Shaping a nanobody for the Tail attachment protein

This site on the Tail attachment protein poses a chemical problem: it offers greasy side chains on a helix and neighbouring strands, with charged, mostly acidic groups around them. A binder has to cover the former without stranding the latter away from water. The structures and binding outcomes described here all come from calculation, not experiment.

Target sequence: MVDFAEIADLIADTVADEGLGETVVLTTVTAGTYDPATGLTTPSTTTASVQATIEEYEGAELIAGLGAAGDKKVSIPAAQLSAAPKPTDKVTVATIVYAVVSVRTERAGGVDLLYVLQCRKA

Starting nanobody: EVQLQESGGGLVQAGGSLRLSCAASGSTSSLLLPGWYRQAPGKQREVVAVINGSGKPIYVDSVKGRFTISRDNAKNTVYLQMNSLKPEDTAVYYCNVIYLPGSLSFEWGKGTLVTVSS

Modelled complex:
């Protein structure tokens, strides 16, 4: 049976198989547990290498305020991730680290299909 | 931006046929994973048929043998031939595609109503 979970998988496969994507690294920071012995909360960091499409914001998008000049639009098929990216995350393209400015989720049938990240060079 | 226009819906008797069309316009991008989806009143939207990345049609079990999805790349148009219609097929039918250039995005049409009377 084909359902939206399978559609999410097909999106990821199409990006990988059509040569449309490139590898990016998503760095996620999660809050740690308070350690009363040290008085500190130690955040944990995880990384995920995913296939994503990368593009510049175009003139009409810039005029409409959807992005700023120099920002990258990074589109990540959602099937590759267990959770949506957040503005506290970082995206590395090649060797350049970008801050996540905003995340838009394309969702259908209760399933995340695609995350569209507005990324800005730090 | 891609704009999607569905057409071909209407009222039909059980056992009848309809052909839905979805024309894509606006962008010069390729249409990837063209598909048909439907939403009956009070229900969630469900997948009906999609053409996968290798060009193979995939159908939900309830329509196999009755519905045929196809595309005409020259016209940027996706079709759904619906035969042997049943009252259970009554729904608003939506086409959906992924398009390039620009960001990968999952585009919805406005929908076309199909009513199958018993």
């Amino acid at each position: 049976m084909v359902d939206f979970a399978e559609i999410a998988d097909l999106i990821a496969d199409t990006v990988a198989d059509e040569g449309l994507g490139e590898t990016v690294v998503l760095t996620t920071v999660t809050a740690g547990t308070y350690d009363p012995a040290t008085g500190l909360t130690t955040p944990s960091t995880t990384t995920a290498s995913v296939q994503a499409t990368i593009e510049e914001y175009e003139g009409a998008e810039l005029i409409a305020g959807l992005g700023a000049a120099g920002d990258k639009k990074v589109s990540i098929p959602a099937a590759q991730l267990s959770a949506a990216p957040k503005p506290t995350d970082k995206v590395t393209v090649a060797t350049i680290v970008y801050a996540v400015v905003s995340v838009r989720t394309e969702r259908a049938g209760g399933v995340d299909l695609l995350y569209v990240l507005q990324c800005r060079k730090a | 931006e891609v704009q999607l226009q569905e057409s071909g819906g209407g009222l039909v008797q059980a056992g009848g046929s309809l052909r839905l069309s979805c024309a894509a316009s606006g962008s010069t991008s390729s249409l990837l994973l063209p598909g048909w989806y439907r939403q009956a009143p009070g229900k969630q939207r469900e997948v009906v048929a999609v053409i996968n990345g290798s060009g193979k049609p995939i159908y939900v079990d309830s329509v196999k043998g009755r519905f045929t999805i196809s595309r005409d790349n020259a016209k940027n148009t996706v079709y759904l031939q619906m035969n042997s219609l049943k009252p259970e097929d009554t729904a608003v039918y939506y086409c959906n595609v992924i398009y390039l250039p620009g960001s990968l995005s999952f585009e919805w049409g406005k929908g076309t109503l199909v009513t199958v009377s018993s």

Numbering runs sequentially along each chain rather than by an antibody scheme, and all mutations are in the binder. Initially, binder Leu32 and Leu33 rest on the helix around target Thr14, Leu104 and Phe106 of CDR3 reach target Leu114 and Leu113, and the framework covers target Phe4. Each candidate is built from and compared with the baseline, the best design so far.

The first candidate has isoleucine in place of Leu32, tyrosine in place of Leu33, valine in place of Gly53 and methionine in place of Leu100, and is predicted to impair binding. Tyr33 hydrogen-bonds to target Thr14 but gives up target Ile11, while Met100 leaves target Leu20 for Thr53. The new polar contacts may not repay the lost hydrophobic ones.

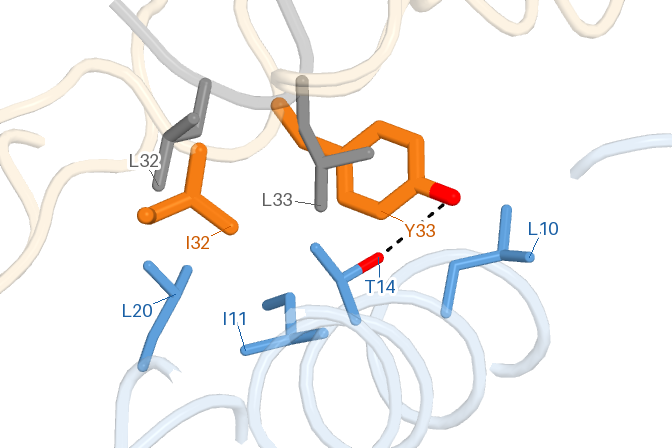
Tyrosine in place of Leu33 and isoleucine in place of Leu32 near target Leu10, Ile11 and Thr14, with old side chains gray, new ones orange and target residues blue. Only one of the repeated predictions is pictured each time, with dashes for its possible hydrogen bonds; the text goes by what most predictions agree on, which may be fewer bonds.

Leucine in place of Ile58, glycine in place of Ser103 and phenylalanine in place of Leu104 are together predicted to be very damaging. The old residues touch target Val2, Glu55 and the patch around Leu114, respectively. The model finds no reliable placement for the candidate, so there are no new contacts to interpret.

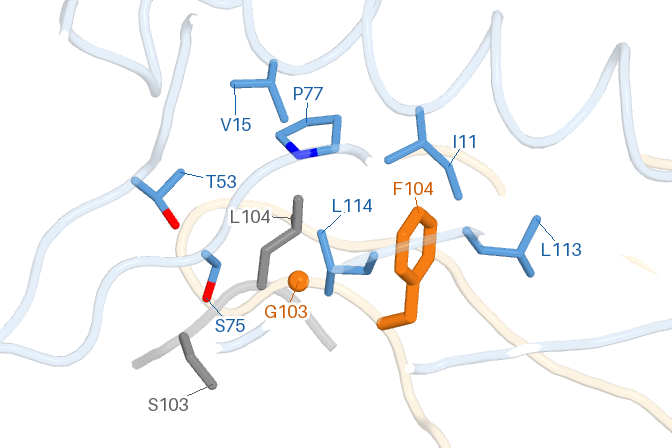
Phe104 and Gly103 overlaid on the baseline pose, near target Val15, Ser75, Pro77 and Leu114.

The same three mutations plus serine in place of Tyr99 are predicted to be tolerated, about level with the baseline, which stays. Leu58 keeps target Val2, Phe104 keeps target Val15 and Leu114, and Gly103 loses the backbone hydrogen bond to target Glu55. Only Ser99 separates this candidate from the previous one, yet neither residue at 99 steadily touches the target, so contacts don't explain the difference.

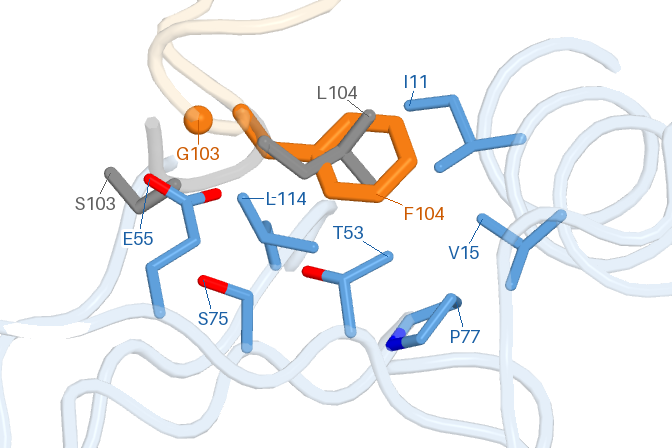
Phe104 and Gly103 beside target Val15, Glu55 and Leu114.

With phenylalanine in place of Leu33, serine in place of Leu100 and leucine in place of Phe106, the nanobody is much less likely to bind, by the model. No convincing complex forms. All three original side chains make hydrophobic contacts, those at 33 and 106 sharing target Ile11, so altering them together may undermine the fit.

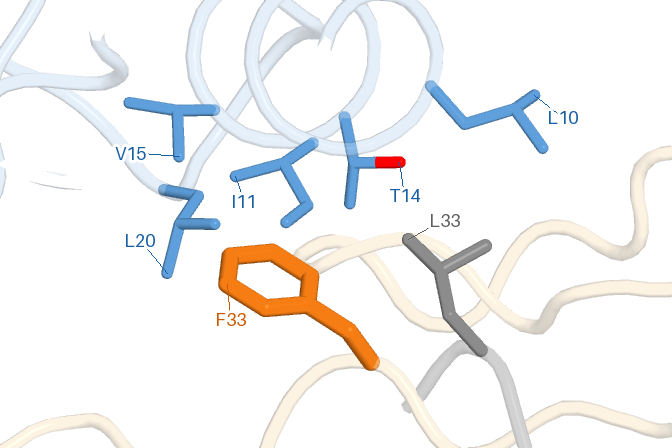
Phenylalanine in place of Leu33, near target Leu10, Ile11 and Thr14.

Glutamine in place of Leu32, phenylalanine in place of Tyr59 and arginine in place of Phe106 are predicted to impair binding severely. The pose shifts, Gln32 leaves target Thr14, and Arg106 holds nothing where phenylalanine covered target Ile7, Ile11 and Leu113. A charged group is probably a poor match for that greasy surface.

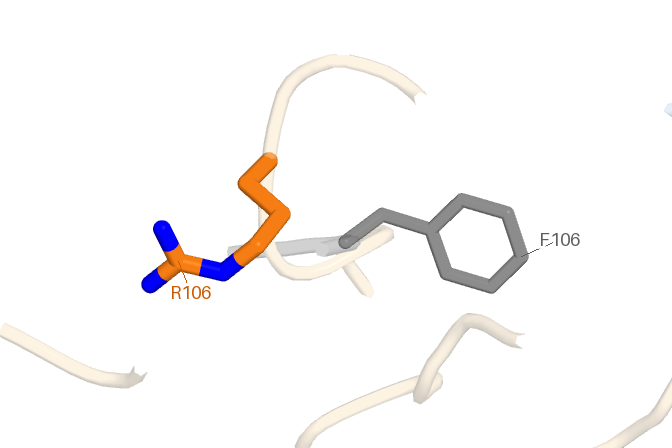
Arginine in place of Phe106, with the old binder overlaid on the new pose and no target residue near enough to draw.

Next come phenylalanine in place of both Val50 and Ile58, methionine in place of Gly53 and proline in place of Ile98, a set predicted to be highly damaging. The binder's placement becomes uncertain. The new rings could crowd target Ile7 and Val2, which the smaller residues touched, or proline could distort the base of CDR3.

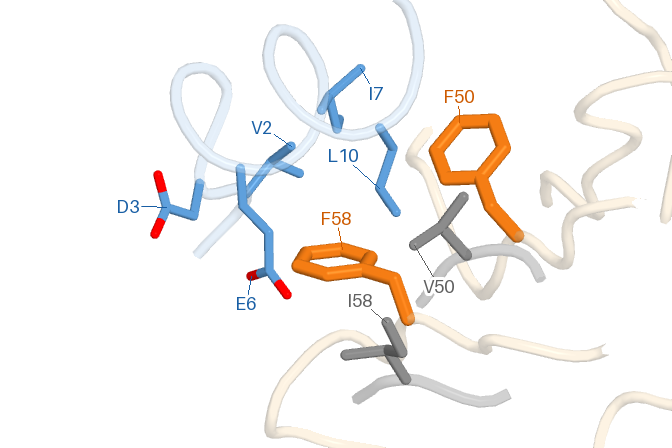
Phenylalanines in place of Ile58 and Val50, near target Val2, Ile7 and Leu10.

Methionine in place of Pro34, isoleucine in place of Gly53 and alanine in place of Pro101 are predicted to improve binding, and all enter the baseline. Ile53 lies against target Thr14 and Glu18, which glycine only grazed, while Met34 and Ala101 make little or no contact. The pose shifts: binder Asn52 now hydrogen-bonds to target Thr14, and binder Lys56 covers target Leu10 and forms a salt bridge with target Asp13. This firmer CDR2 grip plausibly outweighs the lost framework contacts with target Asp3 and Phe4.

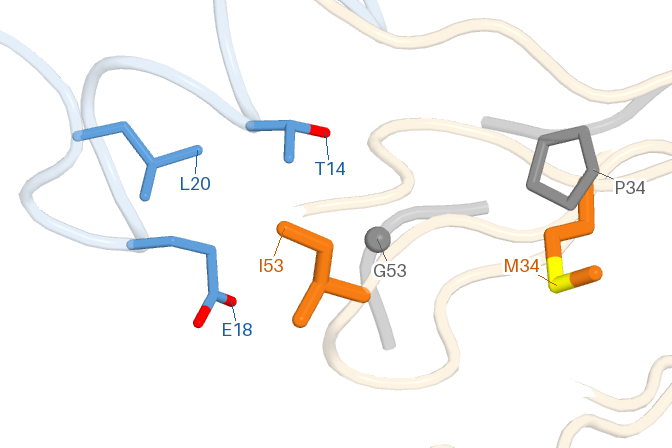
Isoleucine in place of Gly53 and methionine in place of Pro34, shown with target Thr14, Glu18 and Leu20.

Glycine in place of each of Ser30, Ser54 and Ser103, with isoleucine in place of Leu32, is predicted to be advantageous, and this becomes the baseline. Ile32 settles onto target Ile11 and Thr14, which leucine only brushed in the shifted pose, and binder Ile53 reaches target Leu20. Hydrogen bonds to target Glu18 and Ser75 disappear, so closer hydrophobic packing may matter more here.

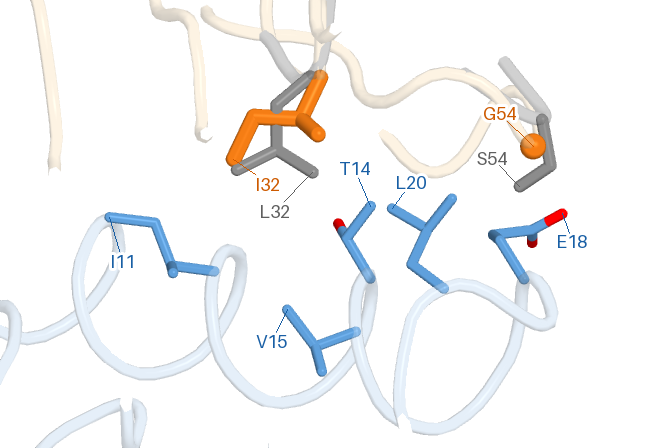
Isoleucine in place of Leu32 and glycine in place of Ser54, near target Ile11, Thr14 and Glu18.

Aspartate in place of Gly54, methionine in place of Ile98 and glutamate in place of Gly103 make binding far less likely, by the model. Where the glycines hardly made contact, Asp54 sits near target Asp17 and Glu18, and Glu103 near target Glu106. Repulsion probably outweighs both the salt bridge from Glu103 to target Arg104 and the packing of Met98 on target Ile11.

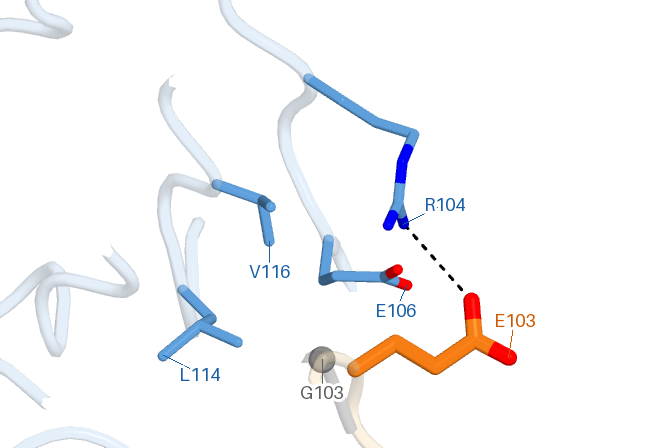
Glutamate in place of Gly103, beside target Arg104 and Glu106.

Proline in place of both Ile53 and Leu100, with asparagine in place of Tyr59, is predicted to be severely damaging. No dependable pose emerges. The prolines replace side chains resting on target Thr14, Glu18, Leu20 and Leu114, and may also force their loops out of shape.

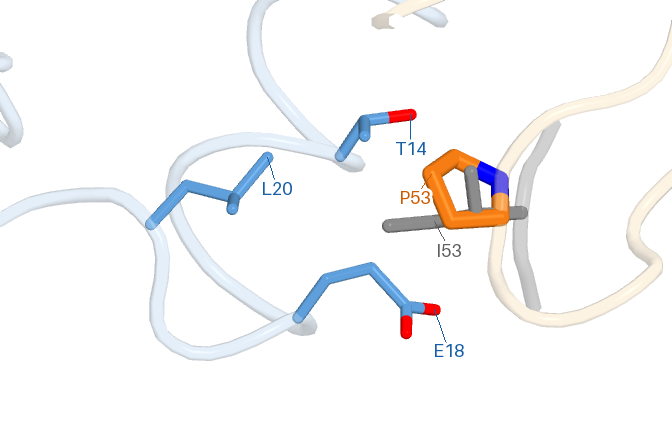
Proline in place of Ile53, near target Thr14, Glu18 and Leu20.

A candidate with serine in place of Tyr99 and tryptophan in place of Phe106 is more likely to bind, by the model, and both mutations are kept. In the current pose phenylalanine only skims target Leu113, whereas the larger indole spans target Phe4, Ala108 and Leu113. That filling is the visible explanation, though Ser99, still without steady contact, could help indirectly.

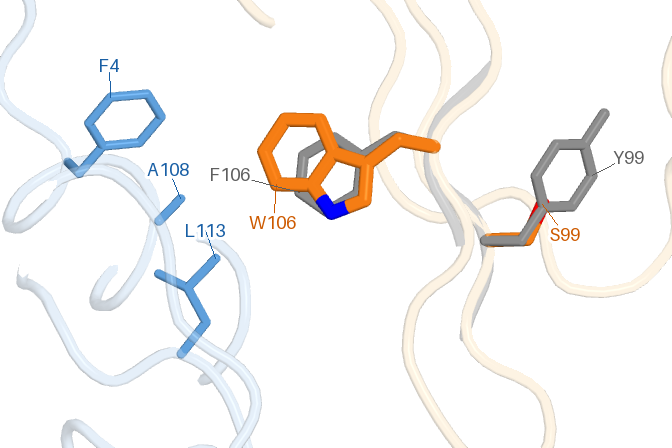
Tryptophan in place of Phe106 and serine in place of Tyr99, shown with target Phe4, Ala108 and Leu113.

Alanine in place of Lys56, proline in place of Ala101, serine in place of Gly103 and glutamate in place of Leu104 are predicted to impair binding greatly. Ala56 loses target Leu10 and the Asp13 salt bridge. Glu104 abandons target Ile11, Leu113 and Leu114 and ends up near another acid, target Glu61. New contacts from Pro101 and Ser103 apparently cannot compensate.

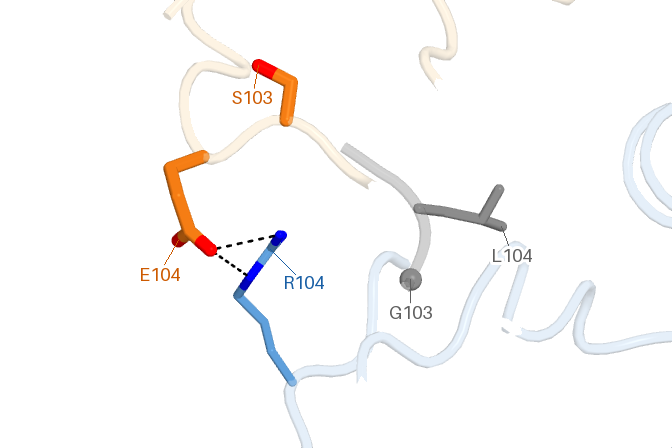
Glu104 and Ser103 with target Arg104, the old binder overlaid on the new pose.

Tryptophan in place of Leu33, methionine in place of Ile53, isoleucine in place of Leu100 and asparagine in place of Leu104 are predicted to be very damaging. The model cannot settle on a complex. Tryptophan may be too bulky against target Leu10 and Ile11, and asparagine too polar for target Leu113 and Leu114.

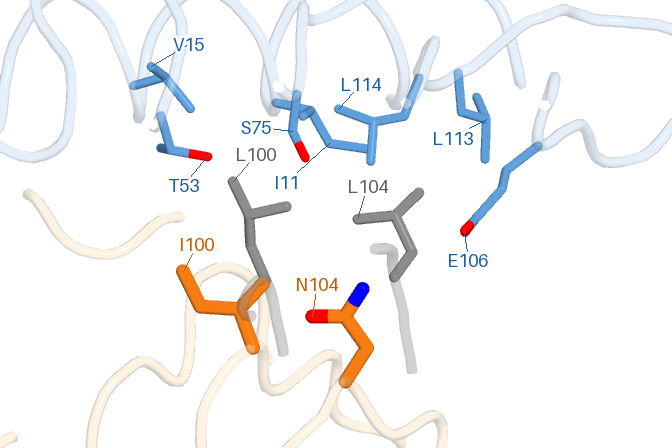
Asn104 and Ile100 overlaid on the baseline pose, near target Ile11, Leu113 and Leu114.

With methionine in place of Ile53, threonine in place of Gly54, leucine in place of Gly102 and alanine in place of Leu104, binding is predicted to be heavily impaired. Ala104 retains only target Leu114, Leu102 lacks glycine's backbone hydrogen bonds to target Glu55 and Arg104, and the salt bridge to target Asp13 breaks. These losses seem to exceed what Met53 and Thr54 add along the helix.

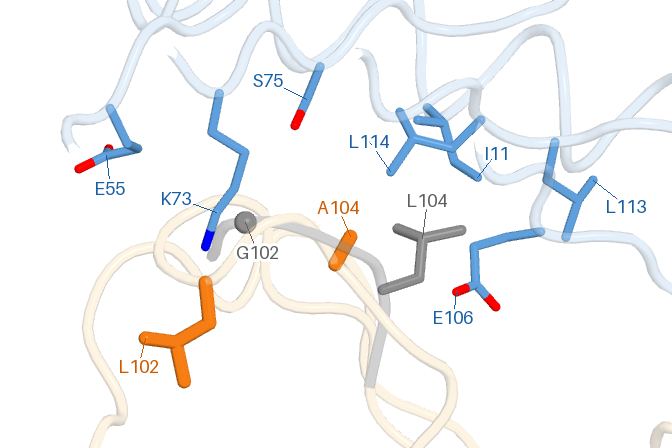
Alanine in place of Leu104 and leucine in place of Gly102, near target Glu55, Leu113 and Leu114.

Phenylalanine in place of Ile32, isoleucine in place of Leu100 and tyrosine in place of Gly102 leave the nanobody less likely to bind, by the model. Phe32 adds target Val15 and Leu20, and Ile100 keeps target Leu114, but the CDR3 backbone loses its hydrogen bonds to target Arg104 and Glu106. Extra packing may not make up for a poorly seated loop.

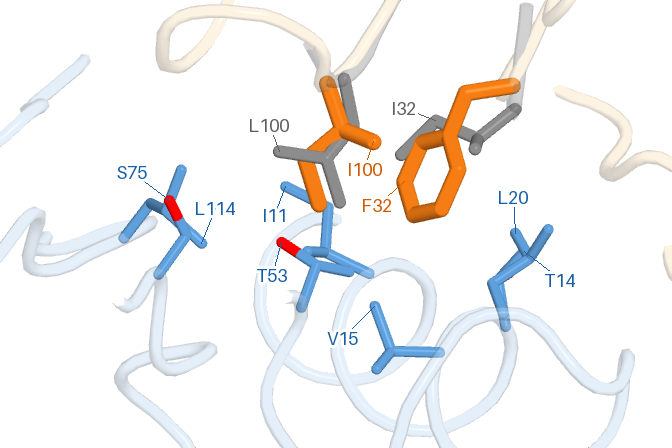
Phenylalanine in place of Ile32 and isoleucine in place of Leu100, near target Val15, Leu20 and Leu114.

Leucine in place of Ile32 with histidine in place of Trp106 is predicted to be damaging. Leu32 keeps its helix contacts and adds target Val15, but the smaller, more polar His106 lets go of target Phe4, Ala108 and Leu113, and binder Lys56 loses its salt bridge. These losses are the likelier cause.

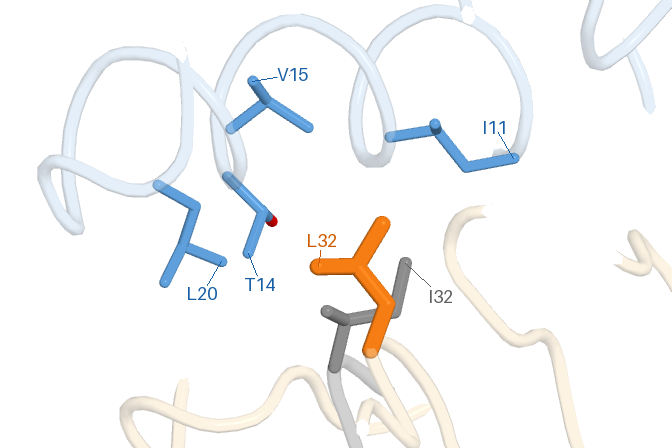
Leucine in place of Ile32, beside target Ile11, Thr14 and Val15.

The best design overall is the baseline that acquired Ser99 and Trp106. It is predicted to bind far better than the starting nanobody, with a confidently modelled interface.

Final nanobody: EVQLQESGGGLVQAGGSLRLSCAASGSTSGLILMGWYRQAPGKQREVVAVINIGGKPIYVDSVKGRFTISRDNAKNTVYLQMNSLKPEDTAVYYCNVISLAGGLSWEWGKGTLVTVSS

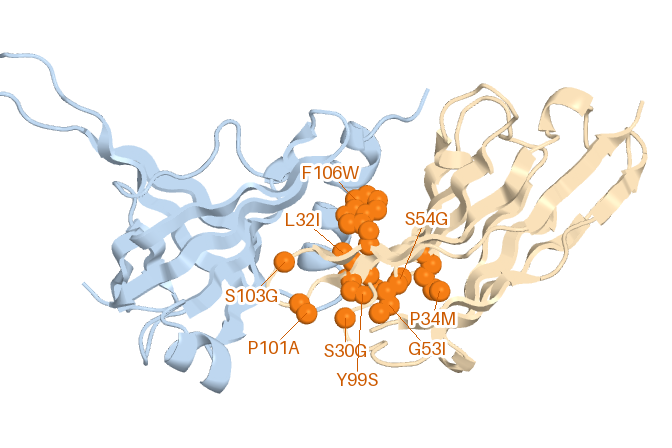
The whole final complex, with the target pale blue, the binder pale orange and side chains that differ from the start as orange spheres.

For this target, the predictions favor aliphatic side chains at binder positions 32, 33, 53 and 58, lining the helix from target Glu6 to Glu18. They favor leucines at 100 and 104 over target Leu114, with the latter also reaching target Ile11 and Leu113, and a large aromatic at 106 to span target Phe4, Ala108 and Leu113. The favored polar contacts are binder Asn52 to target Thr14, binder Lys56 to target Asp13, and backbone hydrogen bonds from binder Gly102 and Leu104 to target Glu55, Arg104 and Glu106.

The predictions disfavor acids at binder positions 54, 103 and 104, small or polar residues at 104, polar or charged ones at 106, aromatics at 33, bulk at 102, and prolines at 53, 98 or 100. Because the mutations came in groups, each of these single-position preferences remains an inference.